# Shaping a minibinder for a YhcH/YjgK/YiaL family protein

How does a small helical protein grip a surface where charged loops surround strands bearing both oily and polar side chains? It has to cover the hydrophobic groups while finding partners for the polar ones it buries. Here an 80-residue minibinder faces that problem on a YhcH/YjgK/YiaL family protein from Bacteroidales.

Target sequence: MIYDSINNIQTYKGLSEDIRIGLEFLCQLTPDTERGIYQLNPRVKAIVSEYETKPENENGYEAHRQNIDIQYLITGEERIACLPVEWLTETKPYSQEYDCALYSAVTIPNPSSLIPHPSYLTLLPGYFAILYPQDGHMPQLTLTTPTKVKKVVIKVALPEES

Starting binder: MSRAERILERAARFLRRIYKKLGLGSEQFHQFGDRPSSVDDALNAAENVNTENFLNRLSKEERRQIERFRALLRELRARQ

This is the structural model for those sequences.
Amino acid sequence: MIYDSINNIQTYKGLSEDIRIGLEFLCQLTPDTERGIYQLNPRVKAIVSEYETKPENENGYEAHRQNIDIQYLITGEERIACLPVEWLTETKPYSQEYDCALYSAVTIPNPSSLIPHPSYLTLLPGYFAILYPQDGHMPQLTLTTPTKVKKVVIKVALPEES
Amino acid sequence: MSRAERILERAARFLRRIYKKLGLGSEQFHQFGDRPSSVDDALNAAENVNTENFLNRLSKEERRQIERFRALLRELRARQ
């Protein structure tokens, strides 16, 4: 996973053309950007939506298999809890329709070992996260107090397996 | 089951289908889980898709149903 300021998007130019397109789109966003779906190219889609953050996420952790997520707040503040999927236990099987599986933070292989602590990402205007399929994440968490956010999630399609 | 509970359950099923059609059915958005949501959660989900960009991807009947459920959910919230 990657977490950085939009002032540093040039650091990530070499990852892929589609990631670059997604990161550059973040620079065009304002509080007036309408909620909706913005198709940037056949492989890159931006979804702008609003919601209120909560102290807990009842769905737990999620991960995707067909897309990379670029997550960014246009307005507001949010925490995302992150753990590698290999540390998580699947609670809802992968849905190709939603490109999503759900997980809980339960370590089964070694019940006497230390329970892993998540990395917490602070999303606010000016900062983005890139989340790959191995990056289990639990978003929409309150940072200080439940607040309304305007968020973009950019879906960058992964190449199909050959 | 009460009238309010029936309305909330129908709204939740409808909105989950709309979110799925729009590609918003991932649990990344404040949408329903497997259990019935509160009236506030259902209303927030209905309001989230109430923009030209989202609505233009929906049928005329689907847009009418969104407006109908928004009105019903506002009425239920006002009685709480």

All structures and binding outcomes here come from prediction, and none is measured in an experiment. Each variant is compared with the parent, the best design up to that point. Replacements are always in the binder.

## Helix 2 and the target's strands

Problem: Leu24, in helix 2, only grazes target Ile47. What does Leu24→Met do?

Solution: Predicted affinity increases, and this variant becomes the parent. Met24 packs against Ile47, probably because its longer, flexible chain reaches a surface that branched leucine barely can.

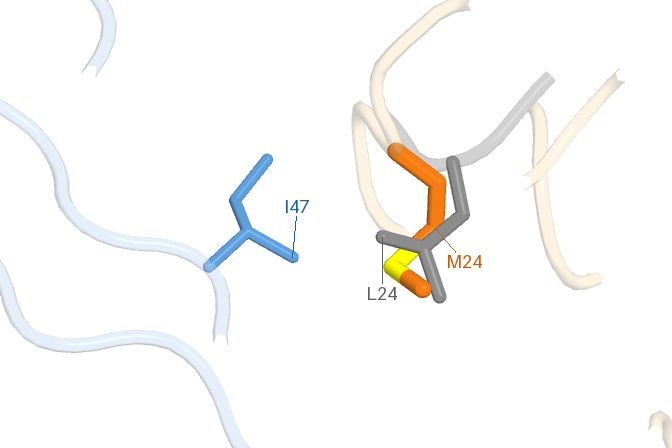
Leu24→Met beside target Ile47, with the old side chain gray, the new one orange and target residues blue. Each close-up shows one of several predicted models, with close polar atoms joined by dashes; the text follows the consensus of the predictions, so the two can differ.

Problem: Ser26 hydrogen-bonds to target Glu62 and His64. Glu27 sits near the target's acidic Glu62 and Asp69 but bonds to its Gln71 and Lys155, while the backbone of Glu47, in helix 3, bonds to target Arg35. How does Ser26→Asp + Glu27→Asp + Glu47→Lys fare?

Solution: It scores below the parent. Asp26 loses both hydrogen bonds, Asp27 keeps the Lys155 salt bridge but loses Gln71, and Lys47 lies near target Lys148. Lost bonds and charge repulsion could each contribute.

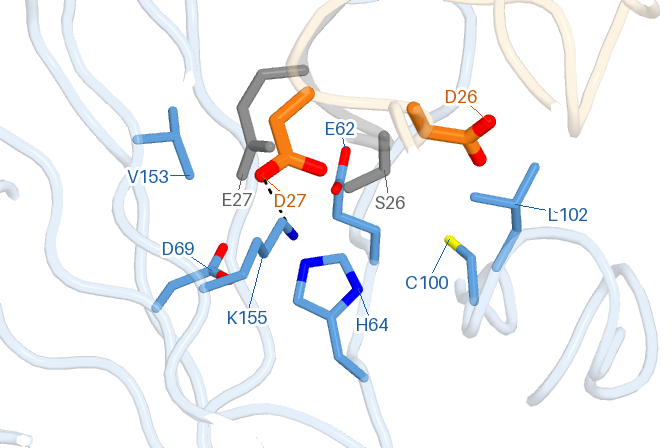
Ser26→Asp and Glu27→Asp among target residues including Glu62, His64, Asp69 and Lys155.

## Around target residues 34 to 37

Problem: Thr51, in the loop before helix 4, rests on target Glu34 and Arg35 and hydrogen-bonds to the latter's backbone. What follows from Thr51→Ala?

Solution: Computed binding goes down. Ala51 keeps only the Arg35 packing, suggesting that threonine's hydroxyl and extra bulk help seat this loop.

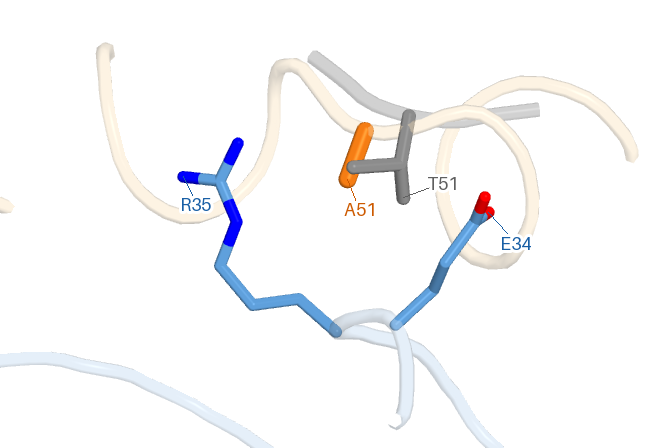
Thr51→Ala beside target Glu34 and Arg35.

Problem: Phe29 in helix 2 packs on target Tyr98, Glu47 bonds to target Arg35, and Phe54 in helix 4 covers target Arg35, Gly36 and Ile37. What about Phe29→Met + Glu47→Gln + Phe54→Lys?

Solution: This variant is far inferior by the score. Met29 still meets Tyr98 and Gln47 bonds to Arg35, but Lys54 finds no lasting contact. The lost ring is a plausible cause, though it is not tested alone.

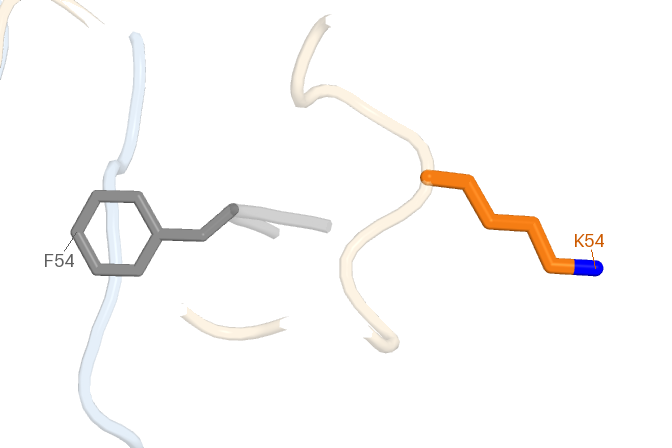
Phe54→Lys, with the old binder laid onto the new pose and no target residue close enough to draw.

Problem: Arg57, in helix 4, lies against target Ile37 and hydrogen-bonds to its backbone. What is the effect of Arg57→Asp?

Solution: Predicted affinity decreases sharply. Asp57 has no steady partner, and binder Asn53 also loses its bond to the Ile37 backbone. Aspartate likely lacks both the reach and the hydrogen-bond donors for this spot.

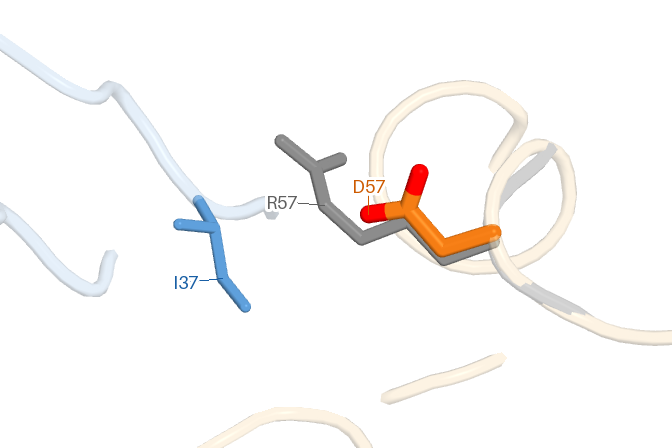
Arg57→Asp near target Ile37.

Problem: His30, in helix 2, bonds to target Asn59 and packs on target Gln140, while Phe54 and Arg57 share target Ile37. Where does His30→Thr + Phe54→Trp + Arg57→Val land?

Solution: It scores far below the parent. Thr30 contacts only Asn59, Trp54 only Ile37, and Val57 nothing steadily. The shortened side chain at 57 echoes the aspartate result, but all three may contribute.

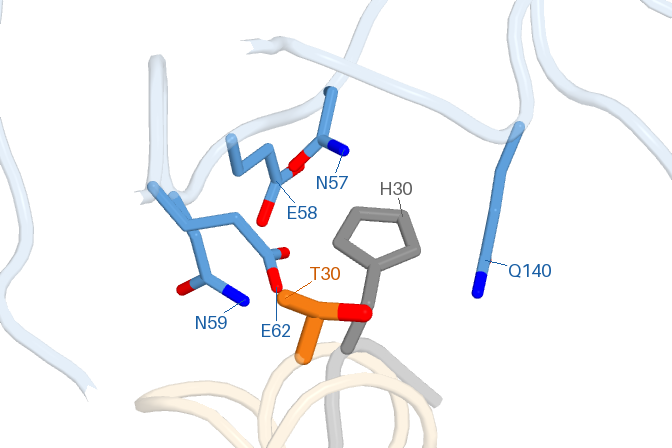
His30→Thr near target Asn57, Glu58, Asn59, Glu62 and Gln140.

Problem: Lys20, in helix 1, packs on target Glu97 and Tyr98 and forms a salt bridge with the glutamate. Met24 meets target Ile47, and Thr51 holds target Glu34 and Arg35. What comes of Lys20→His + Met24→Val + Thr51→Lys?

Solution: By the model, it is much less likely to bind. No reliable binding arrangement emerges, so contacts cannot tell us which replacement is responsible.

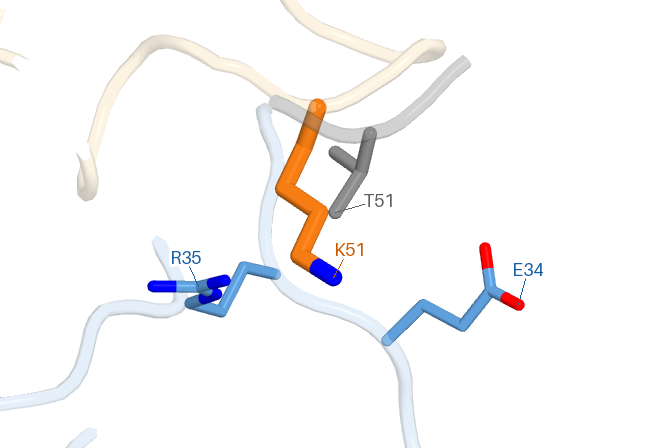
Thr51→Lys with target Glu34 and Arg35.

Problem: Glu47 uses its backbone to bond to target Arg35. What does Glu47→Lys do by itself?

Solution: Computed binding goes down. The backbone bond survives, but the new positive charge sits near target Lys148 and is probably repelled. This replacement could account for much of the earlier decline alongside the two aspartates.

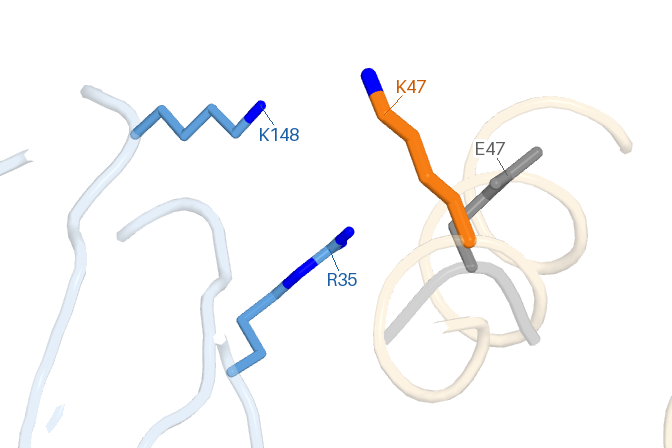
Glu47→Lys with target Arg35 and Lys148.

## Helix 2 and its neighbors

Problem: Leu22, in helix 1, brushes target Ile37. Glu27 packs on target Val153 and pairs with target Lys155, and Phe29 leans on target Tyr98. How does Leu22→Ser + Glu27→Ser + Phe29→Leu compare?

Solution: Predicted affinity decreases greatly. Both serines make only glancing contacts, and Leu29 has no steady one. Losing a salt bridge and aromatic packing together may explain the drop.

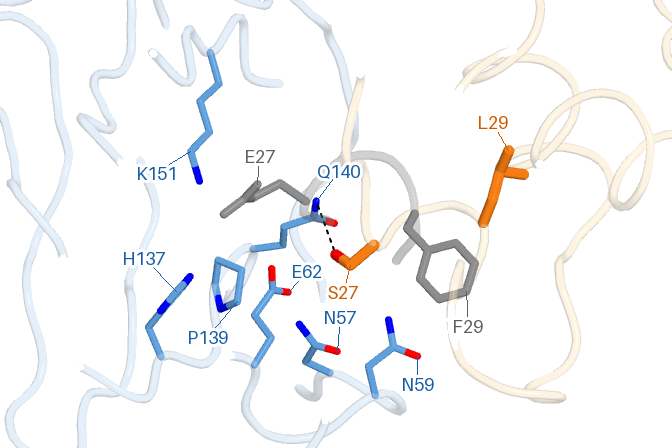
Glu27→Ser and Phe29→Leu near target residues including Asn59, Glu62 and Gln140.

Problem: Across the interface, Asn53 in helix 4 packs on target Gly36 and hydrogen-bonds to target Glu34 and the Ile37 backbone. What happens with Asn53→Tyr?

Solution: It is inferior by the score. Tyr53 adds packing on Ile37 and retains the bond there, but both it and binder Thr51 lose Glu34, and Thr51 loses its Arg35 bond. The bulky ring seems to unsettle the neighboring loop.

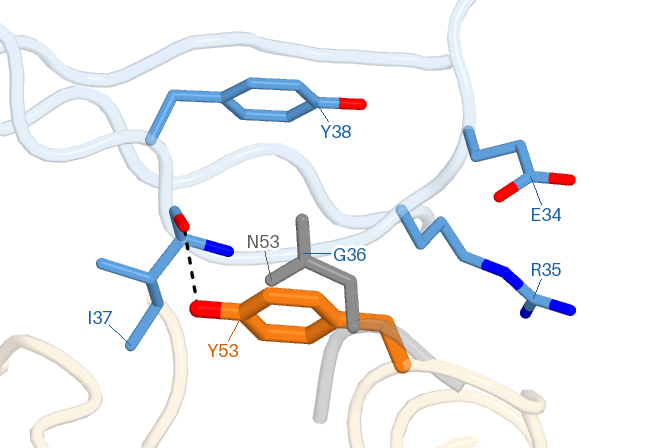
Asn53→Tyr along target residues Glu34 to Tyr38.

Problem: Gln31, in helix 2, packs on target Tyr51. Does Gln31→Arg change anything?

Solution: Computed binding stays about level, and the parent is retained. Arg31 has no consistent contact, so the Tyr51 packing appears dispensable in this parent.

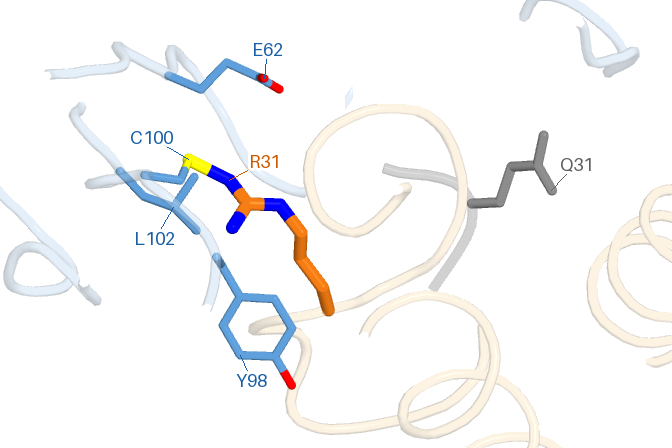
Gln31→Arg with target Glu62, Tyr98, Cys100 and Leu102, the old binder laid onto the new pose.

Problem: Ser37, in the loop after helix 2, has no stable contact with the target. What does Ser37→His bring?

Solution: It scores above the parent and replaces it. His37 makes no stable contact either, but binder Phe32 gains packing on target Lys92 and Ser95 and a backbone bond to Lys92. The benefit may be indirect, through the loop's shape.

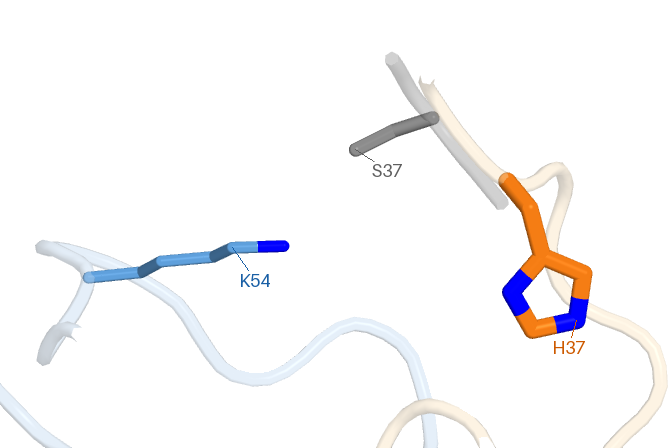
Ser37→His near target Lys54.

Problem: In this parent, Glu27's one notable interaction is its closeness to the like-charged target Glu62. What is the result of Glu27→Gln?

Solution: Predicted affinity decreases. Gln27 only skims target Gln140 and Val153, while binder Gly23 and Asn44 lose bonds to target Lys45 and Glu50. Removing a like charge might be expected to help, and the local contacts do not explain the decline.

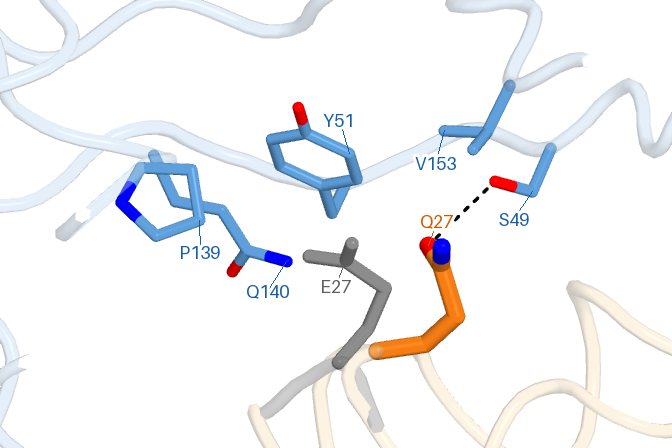
Glu27→Gln near target residues including Gln140 and Val153.

## The Tyr98 region and the flanking helices

Problem: Lys20 has its salt bridge to target Glu97, and Gln28 in helix 2 grazes target Gln140. Phe32, in the same helix, packs on target Lys92, Ser95, Tyr98, Cys100 and Leu102. How does Lys20→Leu + Gln28→Thr + Phe32→Ile score?

Solution: It is far superior by the score and becomes the parent. The binder shifts on the target, with Leu20 packing on Glu97 and Tyr98, Thr28 on Tyr98, and Ile32 on nothing steadily. Binder Ser26 now bonds to the Tyr98 backbone and target Lys155, Met24 gains target Ile37, and Phe29 occupies much of Phe32's former patch. The new seating probably drives the gain, though no single replacement can be credited.

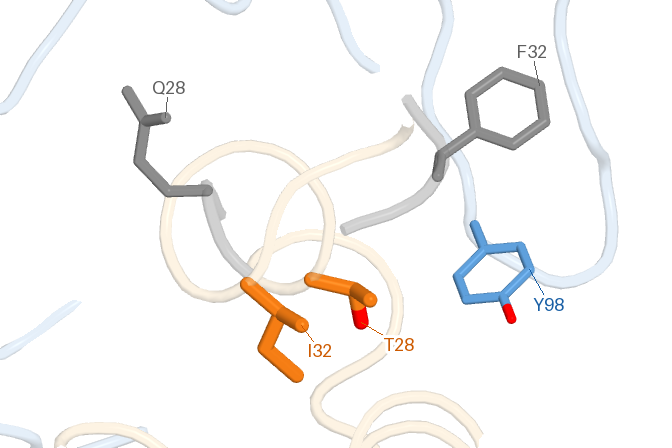
Gln28→Thr and Phe32→Ile with target Tyr98, the old binder laid onto the new pose.

Problem: Asp41, in helix 3, forms a salt bridge with target Lys54. In helix 4, Glu52 brushes target Glu34 and Phe54 covers target Arg35 to Ile37. What about Asp41→Glu + Glu52→Asp + Phe54→Tyr?

Solution: Computed binding goes down steeply. Glu41 preserves the salt bridge, but neither Asp52 nor Tyr54 stays in contact. Tyrosine's hydroxyl may fit poorly here, although the other replacements could share the blame.

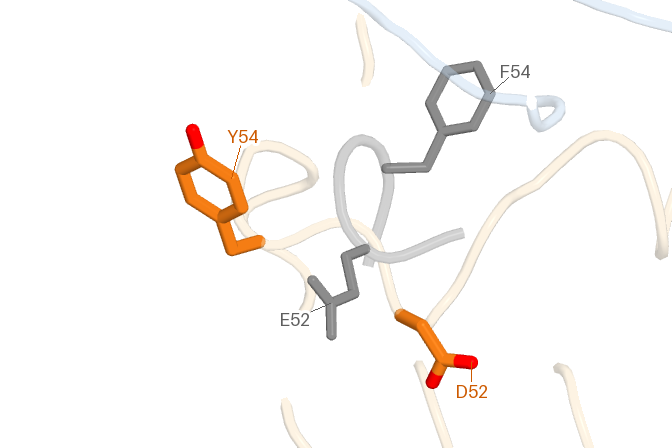
Glu52→Asp and Phe54→Tyr, with the old binder laid onto the new pose and no target residue close enough to draw.

## What this target wants

The best design carries Lys20→Leu + Leu24→Met + Gln28→Thr + Phe32→Ile + Ser37→His. It scores far above the start, with a confidently predicted interface.

Final binder: MSRAERILERAARFLRRIYLKLGMGSETFHQIGDRPHSVDDALNAAENVNTENFLNRLSKEERRQIERFRALLRELRARQ

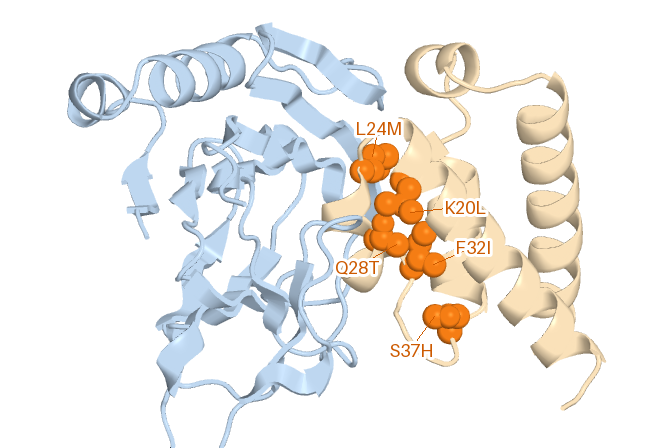
The final complex, with the target pale blue, the binder pale orange and side chains that differ from the start as orange spheres.

The predictions favor nonpolar packing at two places: binder Met24 against target Ile37 and Ile47, and binder Leu20, Thr28 and Phe29 around target Tyr98. They also favor glutamate at binder position 27, which ends up paired with target Lys155, and histidine at 37, apparently for indirect reasons.

Along target Glu34 to Ile37, the model prefers compact hydrogen-bonding side chains at binder positions 51 and 53 (Thr and Asn), phenylalanine at 54 and a long donor, arginine, at 57. It disfavors lysine at 47, alanine at 51, tyrosine at 53 and short side chains at 57. Every variant that replaces Phe29 or Phe54 scores far lower, though always with other replacements present, so keeping both rings is the cautious choice.